Researcher: The target is the YCII-related domain-containing protein from Eubacteriales, and the binder is a 74-residue minibinder.

Target sequence: MKEYRKIFVICRKDGDIEHSDNYCKHGPMGEMEDAIGYGTLLDARKFLTSGDAQAYIDRELPAWGRPLHHPVEVFPWDMLFASPALTWFMLHADVKLPQHLLEPSSGRLLVWRR

Starting binder sequence: MKGETKEEREERLEKLEDYKEKLEAARYLKRKIEEKYFLGNGGKIPMSEDMRKVYDFVKILIAILEEDIKNLEQ

Backbone model:
Amino acid sequence: MKEYRKIFVICRKDGDIEHSDNYCKHGPMGEMEDAIGYGTLLDARKFLTSGDAQAYIDRELPAWGRPLHHPVEVFPWDMLFASPALTWFMLHADVKLPQHLLEPSSGRLLVWRR
Amino acid sequence: MKGETKEEREERLEKLEDYKEKLEAARYLKRKIEEKYFLGNGGKIPMSEDMRKVYDFVKILIAILEEDIKNLEQ
Repeated sequence: MKEYRKIFVICRKDGDIEHSDNYCKHGPMGEMEDAIGYGTLLDARKFLTSGDAQAYIDRELPAWGRPLHHPVEVFPWDMLFASPALTWFMLHADVKLPQHLLEPSSGRLLVWRR
Repeated sequence: MKGETKEEREERLEKLEDYKEKLEAARYLKRKIEEKYFLGNGGKIPMSEDMRKVYDFVKILIAILEEDIKNLEQ
């Protein structure tokens, strides 16, 4: 049985799925060697496999952060609708899509902080 | 696909139909964004940064869907 295409992102283990800034964009950059950059699901660094995401954790994140993050699978379609900007655009530009396309593919709730 | 069971074929065709519907929706969304910002308001209207991220991802999503559809039709 073939599964639908999934991609992977990196999420904080102690993050609340309802919070928007739980996803890793990058490890340390420039002078900030001990910092981890976070953002929304759409901002998240994207990986083709769980192994690629785990390798990023193991090699690019500072040692203190490695045990605090994990790969999370997402469907690309669901990532599109994680953006509040898209929601406002669709409302104001009168863009209508069938309701079943707006429902989460995995049955897990992907929500913004609102 | 050659060598697949009847059940595997039915699953593949259902998945293919779903992907085609999503691809059509993604293309529609892309056109609506382009109409708002590029063509429908007299040319180049600056997007917000957040909306540019959406637009860029929609293009990526279309490419992913096109590739997955192609692979499923093999």

Each change in binding, like each structure, is a prediction and not a measurement. The first round pairs K32H and L61F. In the binder, K32 sits on helix 1 against target residues F89 and V95, while L61 sits on helix 2 against P76, W77 and L80. What happens?

Modeller: Together they are predicted to diminish binding, so the parent sequence stays as it was. H32 keeps the contacts of K32 with F89 and V95. F61 still meets P76 and W77 but loses L80, perhaps because the bulkier ring fits less well there. The two mutations came together, so neither can be blamed alone.

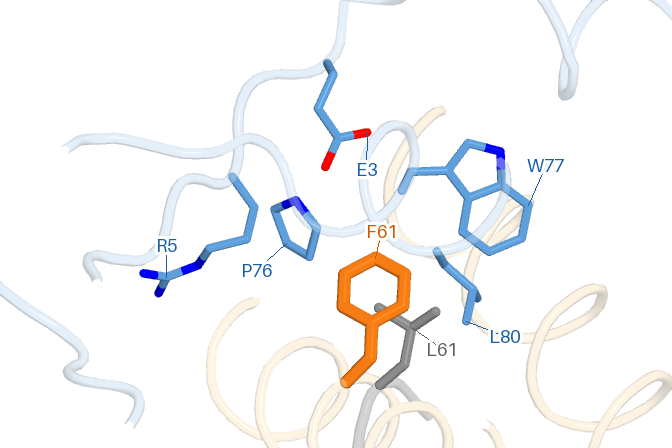
L61F on the binder, with target residues E3, R5, P76, W77 and L80; the old side chain is gray, the new one orange and the target's residues blue. Dashes in these pictures mark polar contacts in a single prediction; some don't hold up in repeat predictions, and the text doesn't count them.

Researcher: Next is Y37M, near the end of helix 1, where Y37 lies against the target's F89. Does swapping an aromatic ring for a flexible, nonpolar chain matter?

Modeller: Predicted binding stays about the same, and the mutation is not carried forward. M37 still covers F89. Nearby, the binder's L29 shifts from L86 and F89 to L97. Both side chains offer F89 a greasy surface, which may be why the swap is tolerated.

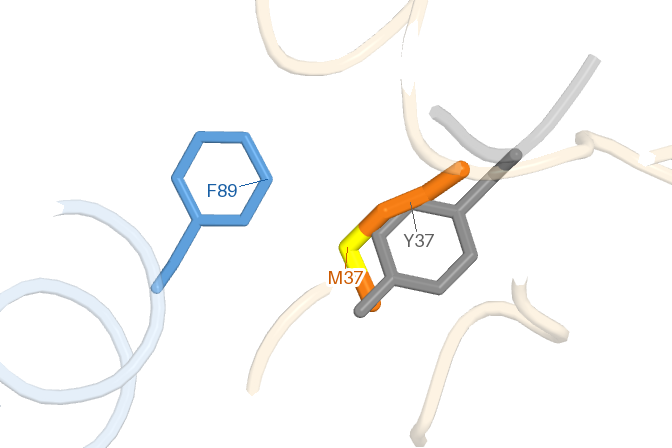
Y37M on the binder, beside target residue F89.

Researcher: What about K32M? K32 is the helix 1 residue touching F89 and V95, and methionine removes its positive charge.

Modeller: No real change in binding is predicted, and the parent sequence keeps K32. M32 touches the same two target residues. Lysine's long carbon chain can already cover a nonpolar surface, so losing the charge probably gains little here.

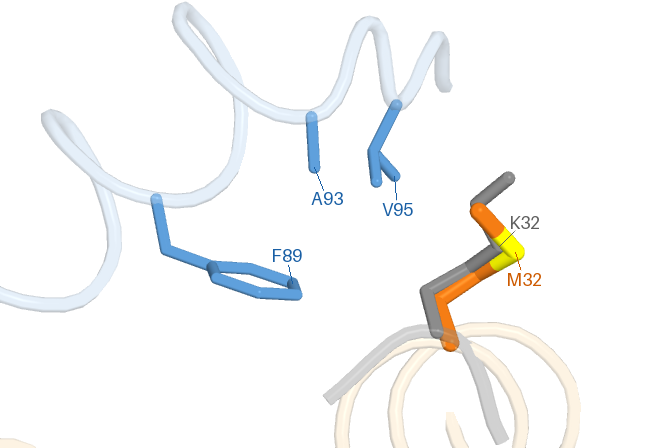
K32M on the binder, with target residues F89, A93 and V95.

Researcher: Then K36R, one helical turn further along helix 1. K36 also rests on F89. Does another positively charged side chain do the job differently?

Modeller: It is predicted to leave binding roughly where it was, so K36 remains. R36 makes the same contact with F89. Charge and general character are conserved, which plausibly explains the flat result.

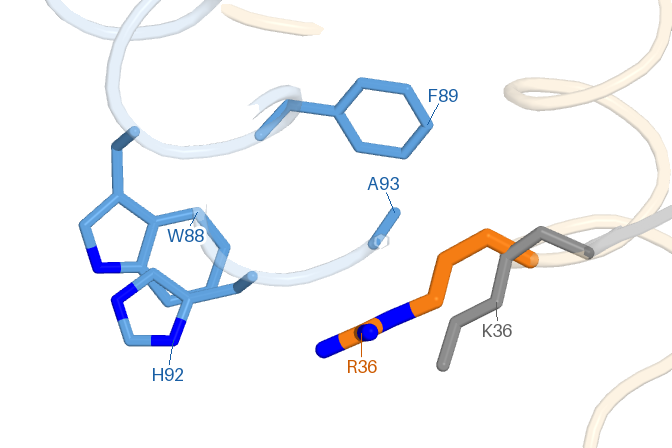
K36R on the binder, with target residues W88, F89, H92 and A93.

Researcher: The next round combines D18N and E21I, both on helix 1. D18 hardly meets the target's Y4; E21 hydrogen-bonds to H100 and lies against H100 and L101.

Modeller: The pair is predicted to make little difference to binding and is not kept. N18 now rests on Y4. I21 gives up the hydrogen bond and contact with H100, keeping only L101. Elsewhere, K22 loses L101 and I64 loses P76. Gains and losses may offset each other, but the pair cannot show what either mutation does alone.

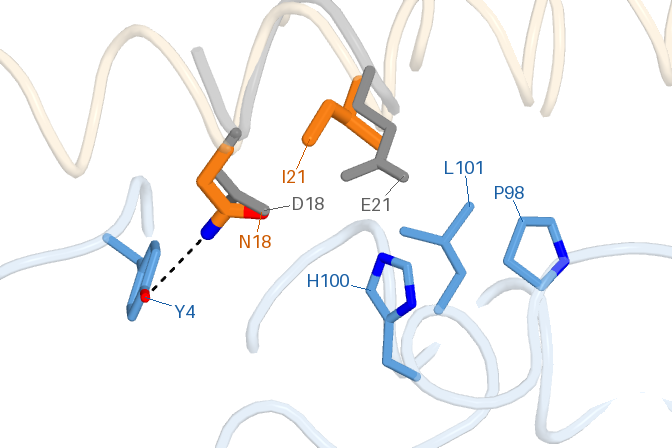
D18N and E21I on the binder, with target residues Y4, P98, H100 and L101.

Researcher: Back to position 36, this time with K36Y. The lysine touches F89; the replacement is a polar-edged aromatic ring.

Modeller: This mutation is predicted to boost binding, and Y36 joins the parent sequence. Y36 covers F89 and also reaches H92. An aromatic ring probably suits these two ringed neighbors better than a charged chain does, which fits the flat result for K36R. A hydrogen bond between the binder's D18 and the target's Y4 also appears, far from the mutation, so the local contacts may not be the whole story.

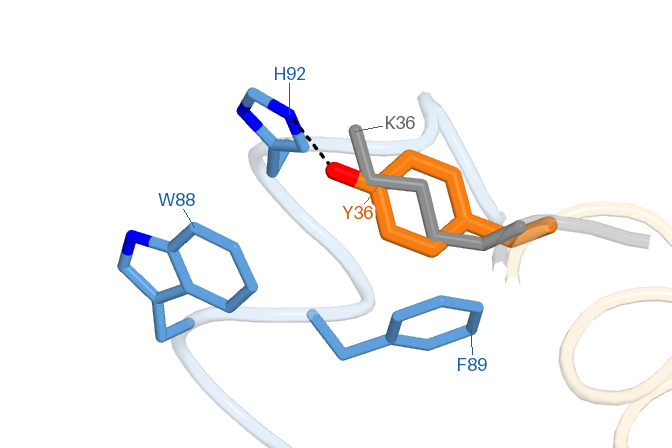
K36Y on the binder, with target residues W88, F89 and H92.

Researcher: With Y36 in place, consider K22W in the middle of helix 1. K22 lies against W77 and L101.

Modeller: On this parent sequence, K22W is predicted to diminish binding, so K22 stays. W22 holds W77 and L101 and adds Y4, so its own contacts look richer. The cost may lie nearby: K15 loses its hydrogen bond to the backbone of E3 and its contact with Y4, while E11 loses M1. New contacts appear too, including a salt bridge from E21 to K2. A large ring may disturb its surroundings, but the contacts do not settle it.

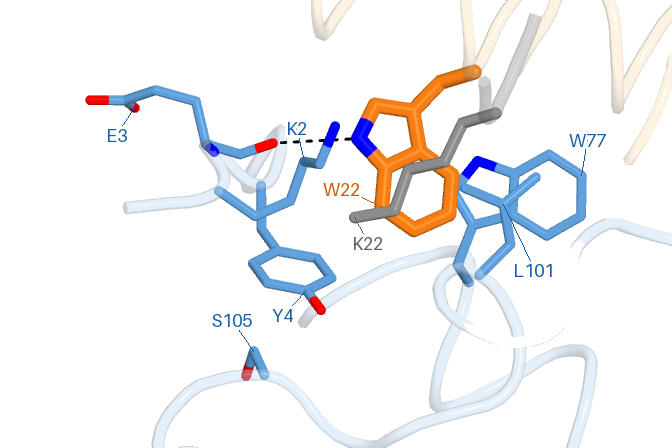
K22W on the binder, with target residues K2, E3, Y4, W77, L101 and S105.

Researcher: Now E11L, toward the start of helix 1, where E11 touches the target's M1.

Modeller: Predicted binding barely moves, and E11 is retained. L11 still meets M1. Leucine is a natural partner for methionine, but one contact at the edge of the interface may be worth little.

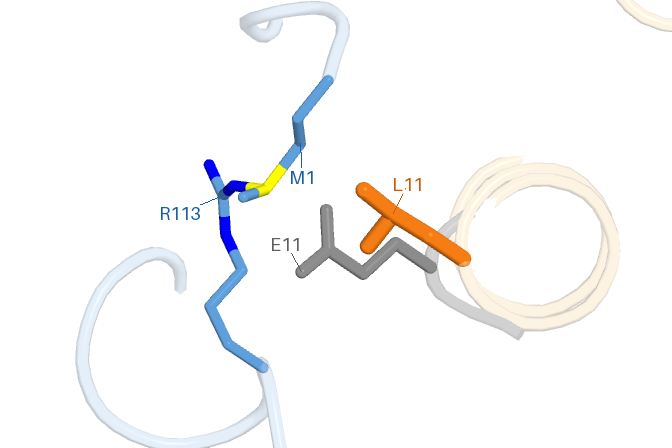
E11L on the binder, with target residues M1 and R113.

Researcher: N71S is near the end of helix 2. Does N71 touch the target at all?

Modeller: Not consistently, and neither does S71. The mutation is predicted to leave binding essentially unchanged, so N71 stays. Exchanging one small polar residue for another away from the interface would be expected to do little.

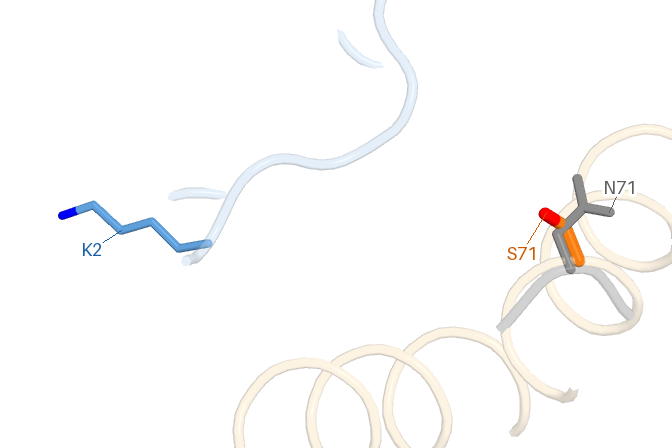
N71S on the binder, with target residue K2.

Researcher: K15L comes next, on helix 1. K15 hydrogen-bonds to the backbone of E3 and lies against Y4. Leucine cannot make that hydrogen bond.

Modeller: Even so, K15L is predicted to boost binding, and L15 enters the parent sequence alongside Y36. L15 keeps Y4 and gains contact with the carbon chain of K2. A nonpolar side chain probably suits the ring of Y4, and removing lysine also takes a positive charge away from K2.

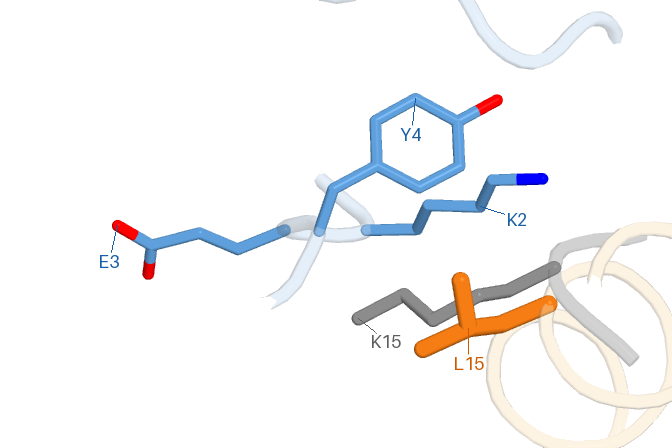
K15L on the binder, with target residues K2, E3 and Y4.

Researcher: K22W returns, now joined by L65Y. K22 touches W77 and L101 and sits near R108, another positive charge. L65, on helix 2, has only a marginal contact with W77.

Modeller: This round is predicted to boost binding, and both mutations are carried forward. W22 spans Y4, F75, W77 and L101 and hydrogen-bonds to H100. Y65 lies against W77 and hydrogen-bonds to it. The likely benefit is broad aromatic cover, with the lysine no longer near R108. There are losses: E21 gives up H100 and L101, and L29 gives up F89.

Researcher: Does that mean L65Y rescues K22W?

Modeller: It may, but L15 has also arrived since K22W was tried alone. Either change could matter, and L65Y has not been tested by itself.

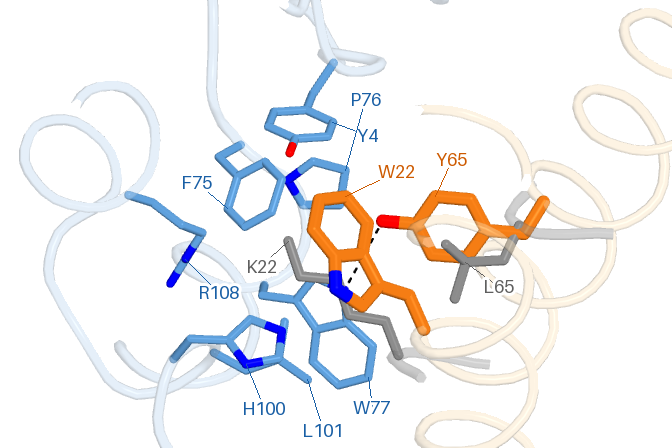
K22W and L65Y on the binder, with target residues Y4, F75, P76, W77, H100, L101 and R108.

Researcher: The next pair is A25G and D68G. A25 is on helix 1 against W77 and P98; D68 is on helix 2 in a salt bridge with R5.

Modeller: Together they are predicted to diminish binding by a large margin, and neither is kept. G25 retains only marginal contact with W77 and L97, and G68 loses the salt bridge entirely. Glycine also tends to loosen helices, so lost contacts and lost stiffness could both contribute. The round cannot divide the damage between the two positions.

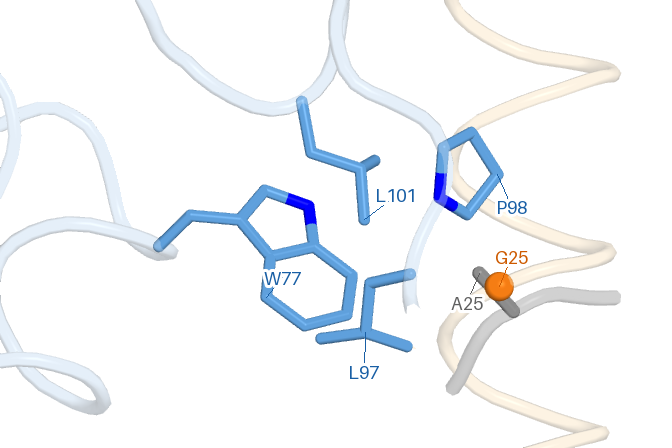
A25G on the binder, with target residues W77, L97, P98 and L101.

Researcher: Y19R puts a positive charge on helix 1 where Y19 lies against Y4 and R5 and hydrogen-bonds to the backbone of R5.

Modeller: Binding is predicted to hold about level, so the parent sequence keeps Y19. R19 loses Y4 and sits near the like charge of R5, but hydrogen-bonds to the backbone of E3. Around it, D18 loses its salt bridge with K2 while E21 gains one. These exchanges may roughly cancel.

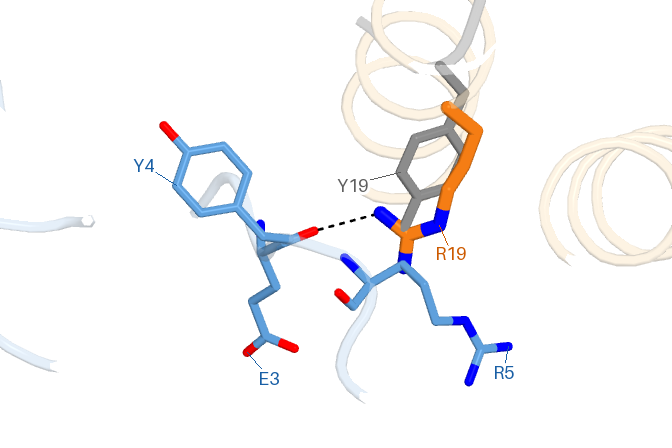
Y19R on the binder, with target residues E3, Y4 and R5.

Researcher: L15M revisits the leucine that now rests on Y4.

Modeller: It is predicted to match the parent sequence closely, and L15 stays. M15 touches both K2 and Y4. Both side chains are nonpolar and similar in size, so they may be nearly interchangeable here, despite some lost contacts elsewhere, including the salt bridge between D18 and K2.

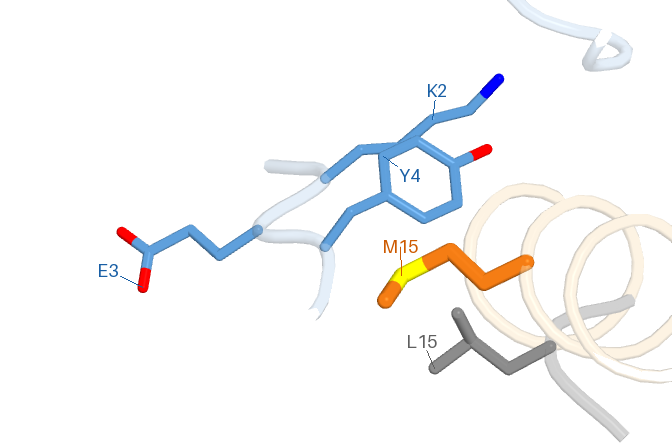
L15M on the binder, with target residues K2, E3 and Y4.

Researcher: For I64L, the isoleucine is on helix 2, touching R5, I7 and L48.

Modeller: Little change in binding is predicted, and I64 remains. L64 keeps only R5 among those neighbors. The fewer contacts would suggest a loss, yet none is predicted, and the model does not show why.

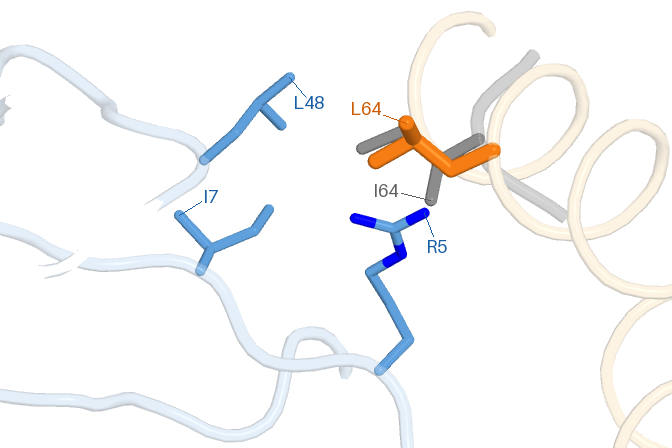
I64L on the binder, with target residues R5, I7 and L48.

Researcher: Next come E11Q and K53R. E11 hydrogen-bonds to the backbone of M1, and K53, on helix 2, forms a salt bridge with D43 and lies against L42.

Modeller: The pair is predicted to leave binding much as it was, so both original residues stay. Q11 loses the hydrogen bond and only grazes M1 and K2. R53 preserves the salt bridge and both contacts, as expected from its matching charge.

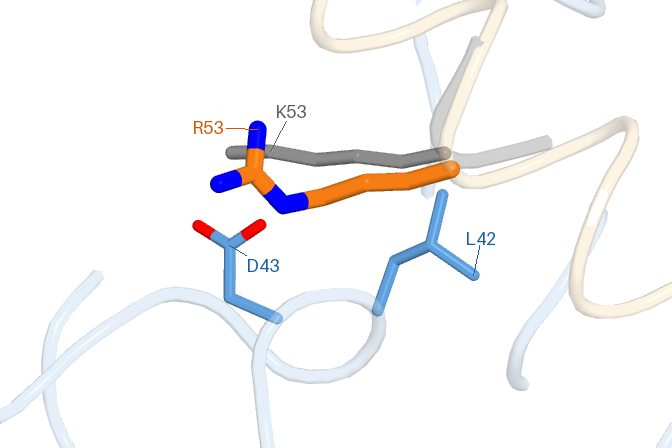
K53R on the binder, with target residues L42 and D43.

Researcher: E14D shortens an acidic side chain on helix 1 that touches K2.

Modeller: Predicted binding is about equal, and E14 is retained. D14 still meets K2 and keeps the negative charge, which probably matters more here than the small change in length.

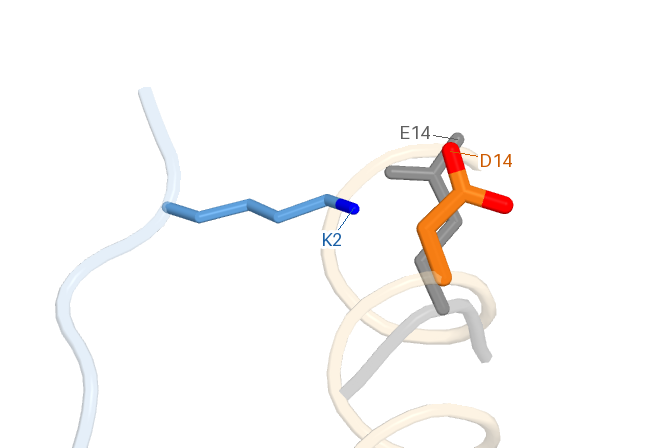
E14D on the binder, with target residue K2.

Researcher: And L61V with I64M, both on helix 2? L61 covers P76 and W77; I64 covers R5, I7 and L48.

Modeller: No clear shift in binding is predicted, and the parent sequence is unchanged. The smaller V61 has only slight contact with P76 and L80. M64 keeps R5 and I7 and trades L48 for P76. The longer methionine may compensate for the shorter valine, but the pair cannot prove it.

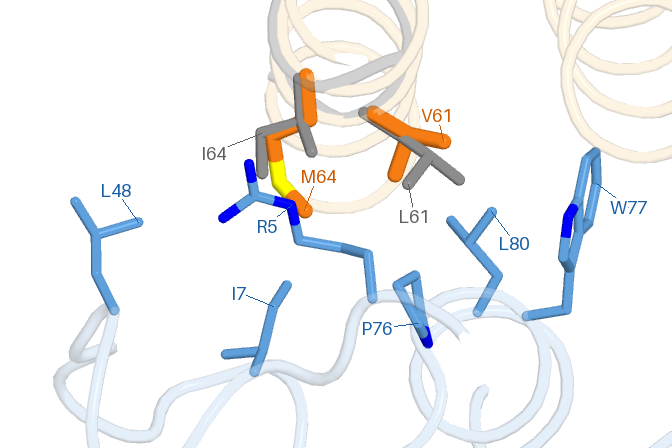
L61V and I64M on the binder, with target residues R5, I7, L48, P76, W77 and L80.

Researcher: Which sequence stands as the overall best?

Modeller: The one carrying K15L, K22W, K36Y and L65Y. It is predicted to bind far better than the starting sequence, though whether it binds in reality is unknown.

Best binder sequence: MKGETKEEREERLELLEDYKEWLEAARYLKRKIEEYYFLGNGGKIPMSEDMRKVYDFVKILIAIYEEDIKNLEQ

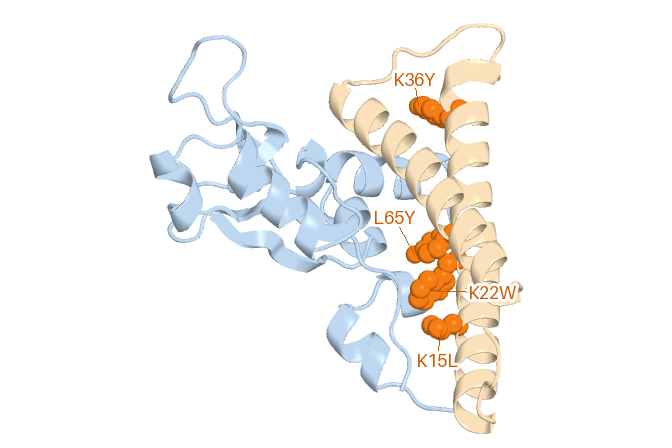
The whole complex, with the target in pale blue, the binder in pale orange and the side chains that differ from the start as orange spheres.

Researcher: What does this target want from a binder?

Modeller: The predictions favor two helices presenting a mostly nonpolar face, with charges placed at selected spots. At position 36, use an aromatic ring against F89 and H92; lysine and arginine are predicted to do less. At 15, leucine or methionine suits Y4 better than lysine. At 22 and 65, tryptophan and tyrosine work as a pair around W77, but K22W alone was unfavorable on an earlier parent sequence.

On helix 2, F57 fills a pocket-like cluster of I7, L42, K46, P76, M79 and L80 and was never varied, so its importance is only inferred. Aliphatic side chains suit 61 and 64; be wary of phenylalanine at 61, though its poor round also included K32H. Keep a positive charge at 53 facing D43, and an acidic residue at 14 facing K2.

Avoid glycine at 25 and 68 together. Alanine against W77 and P98, and aspartate paired with R5, are the safer choices, even though their separate contributions are unknown. Positions 11, 19, 32 and 37 tolerate the single swaps tried, so they look like less promising places to seek large gains.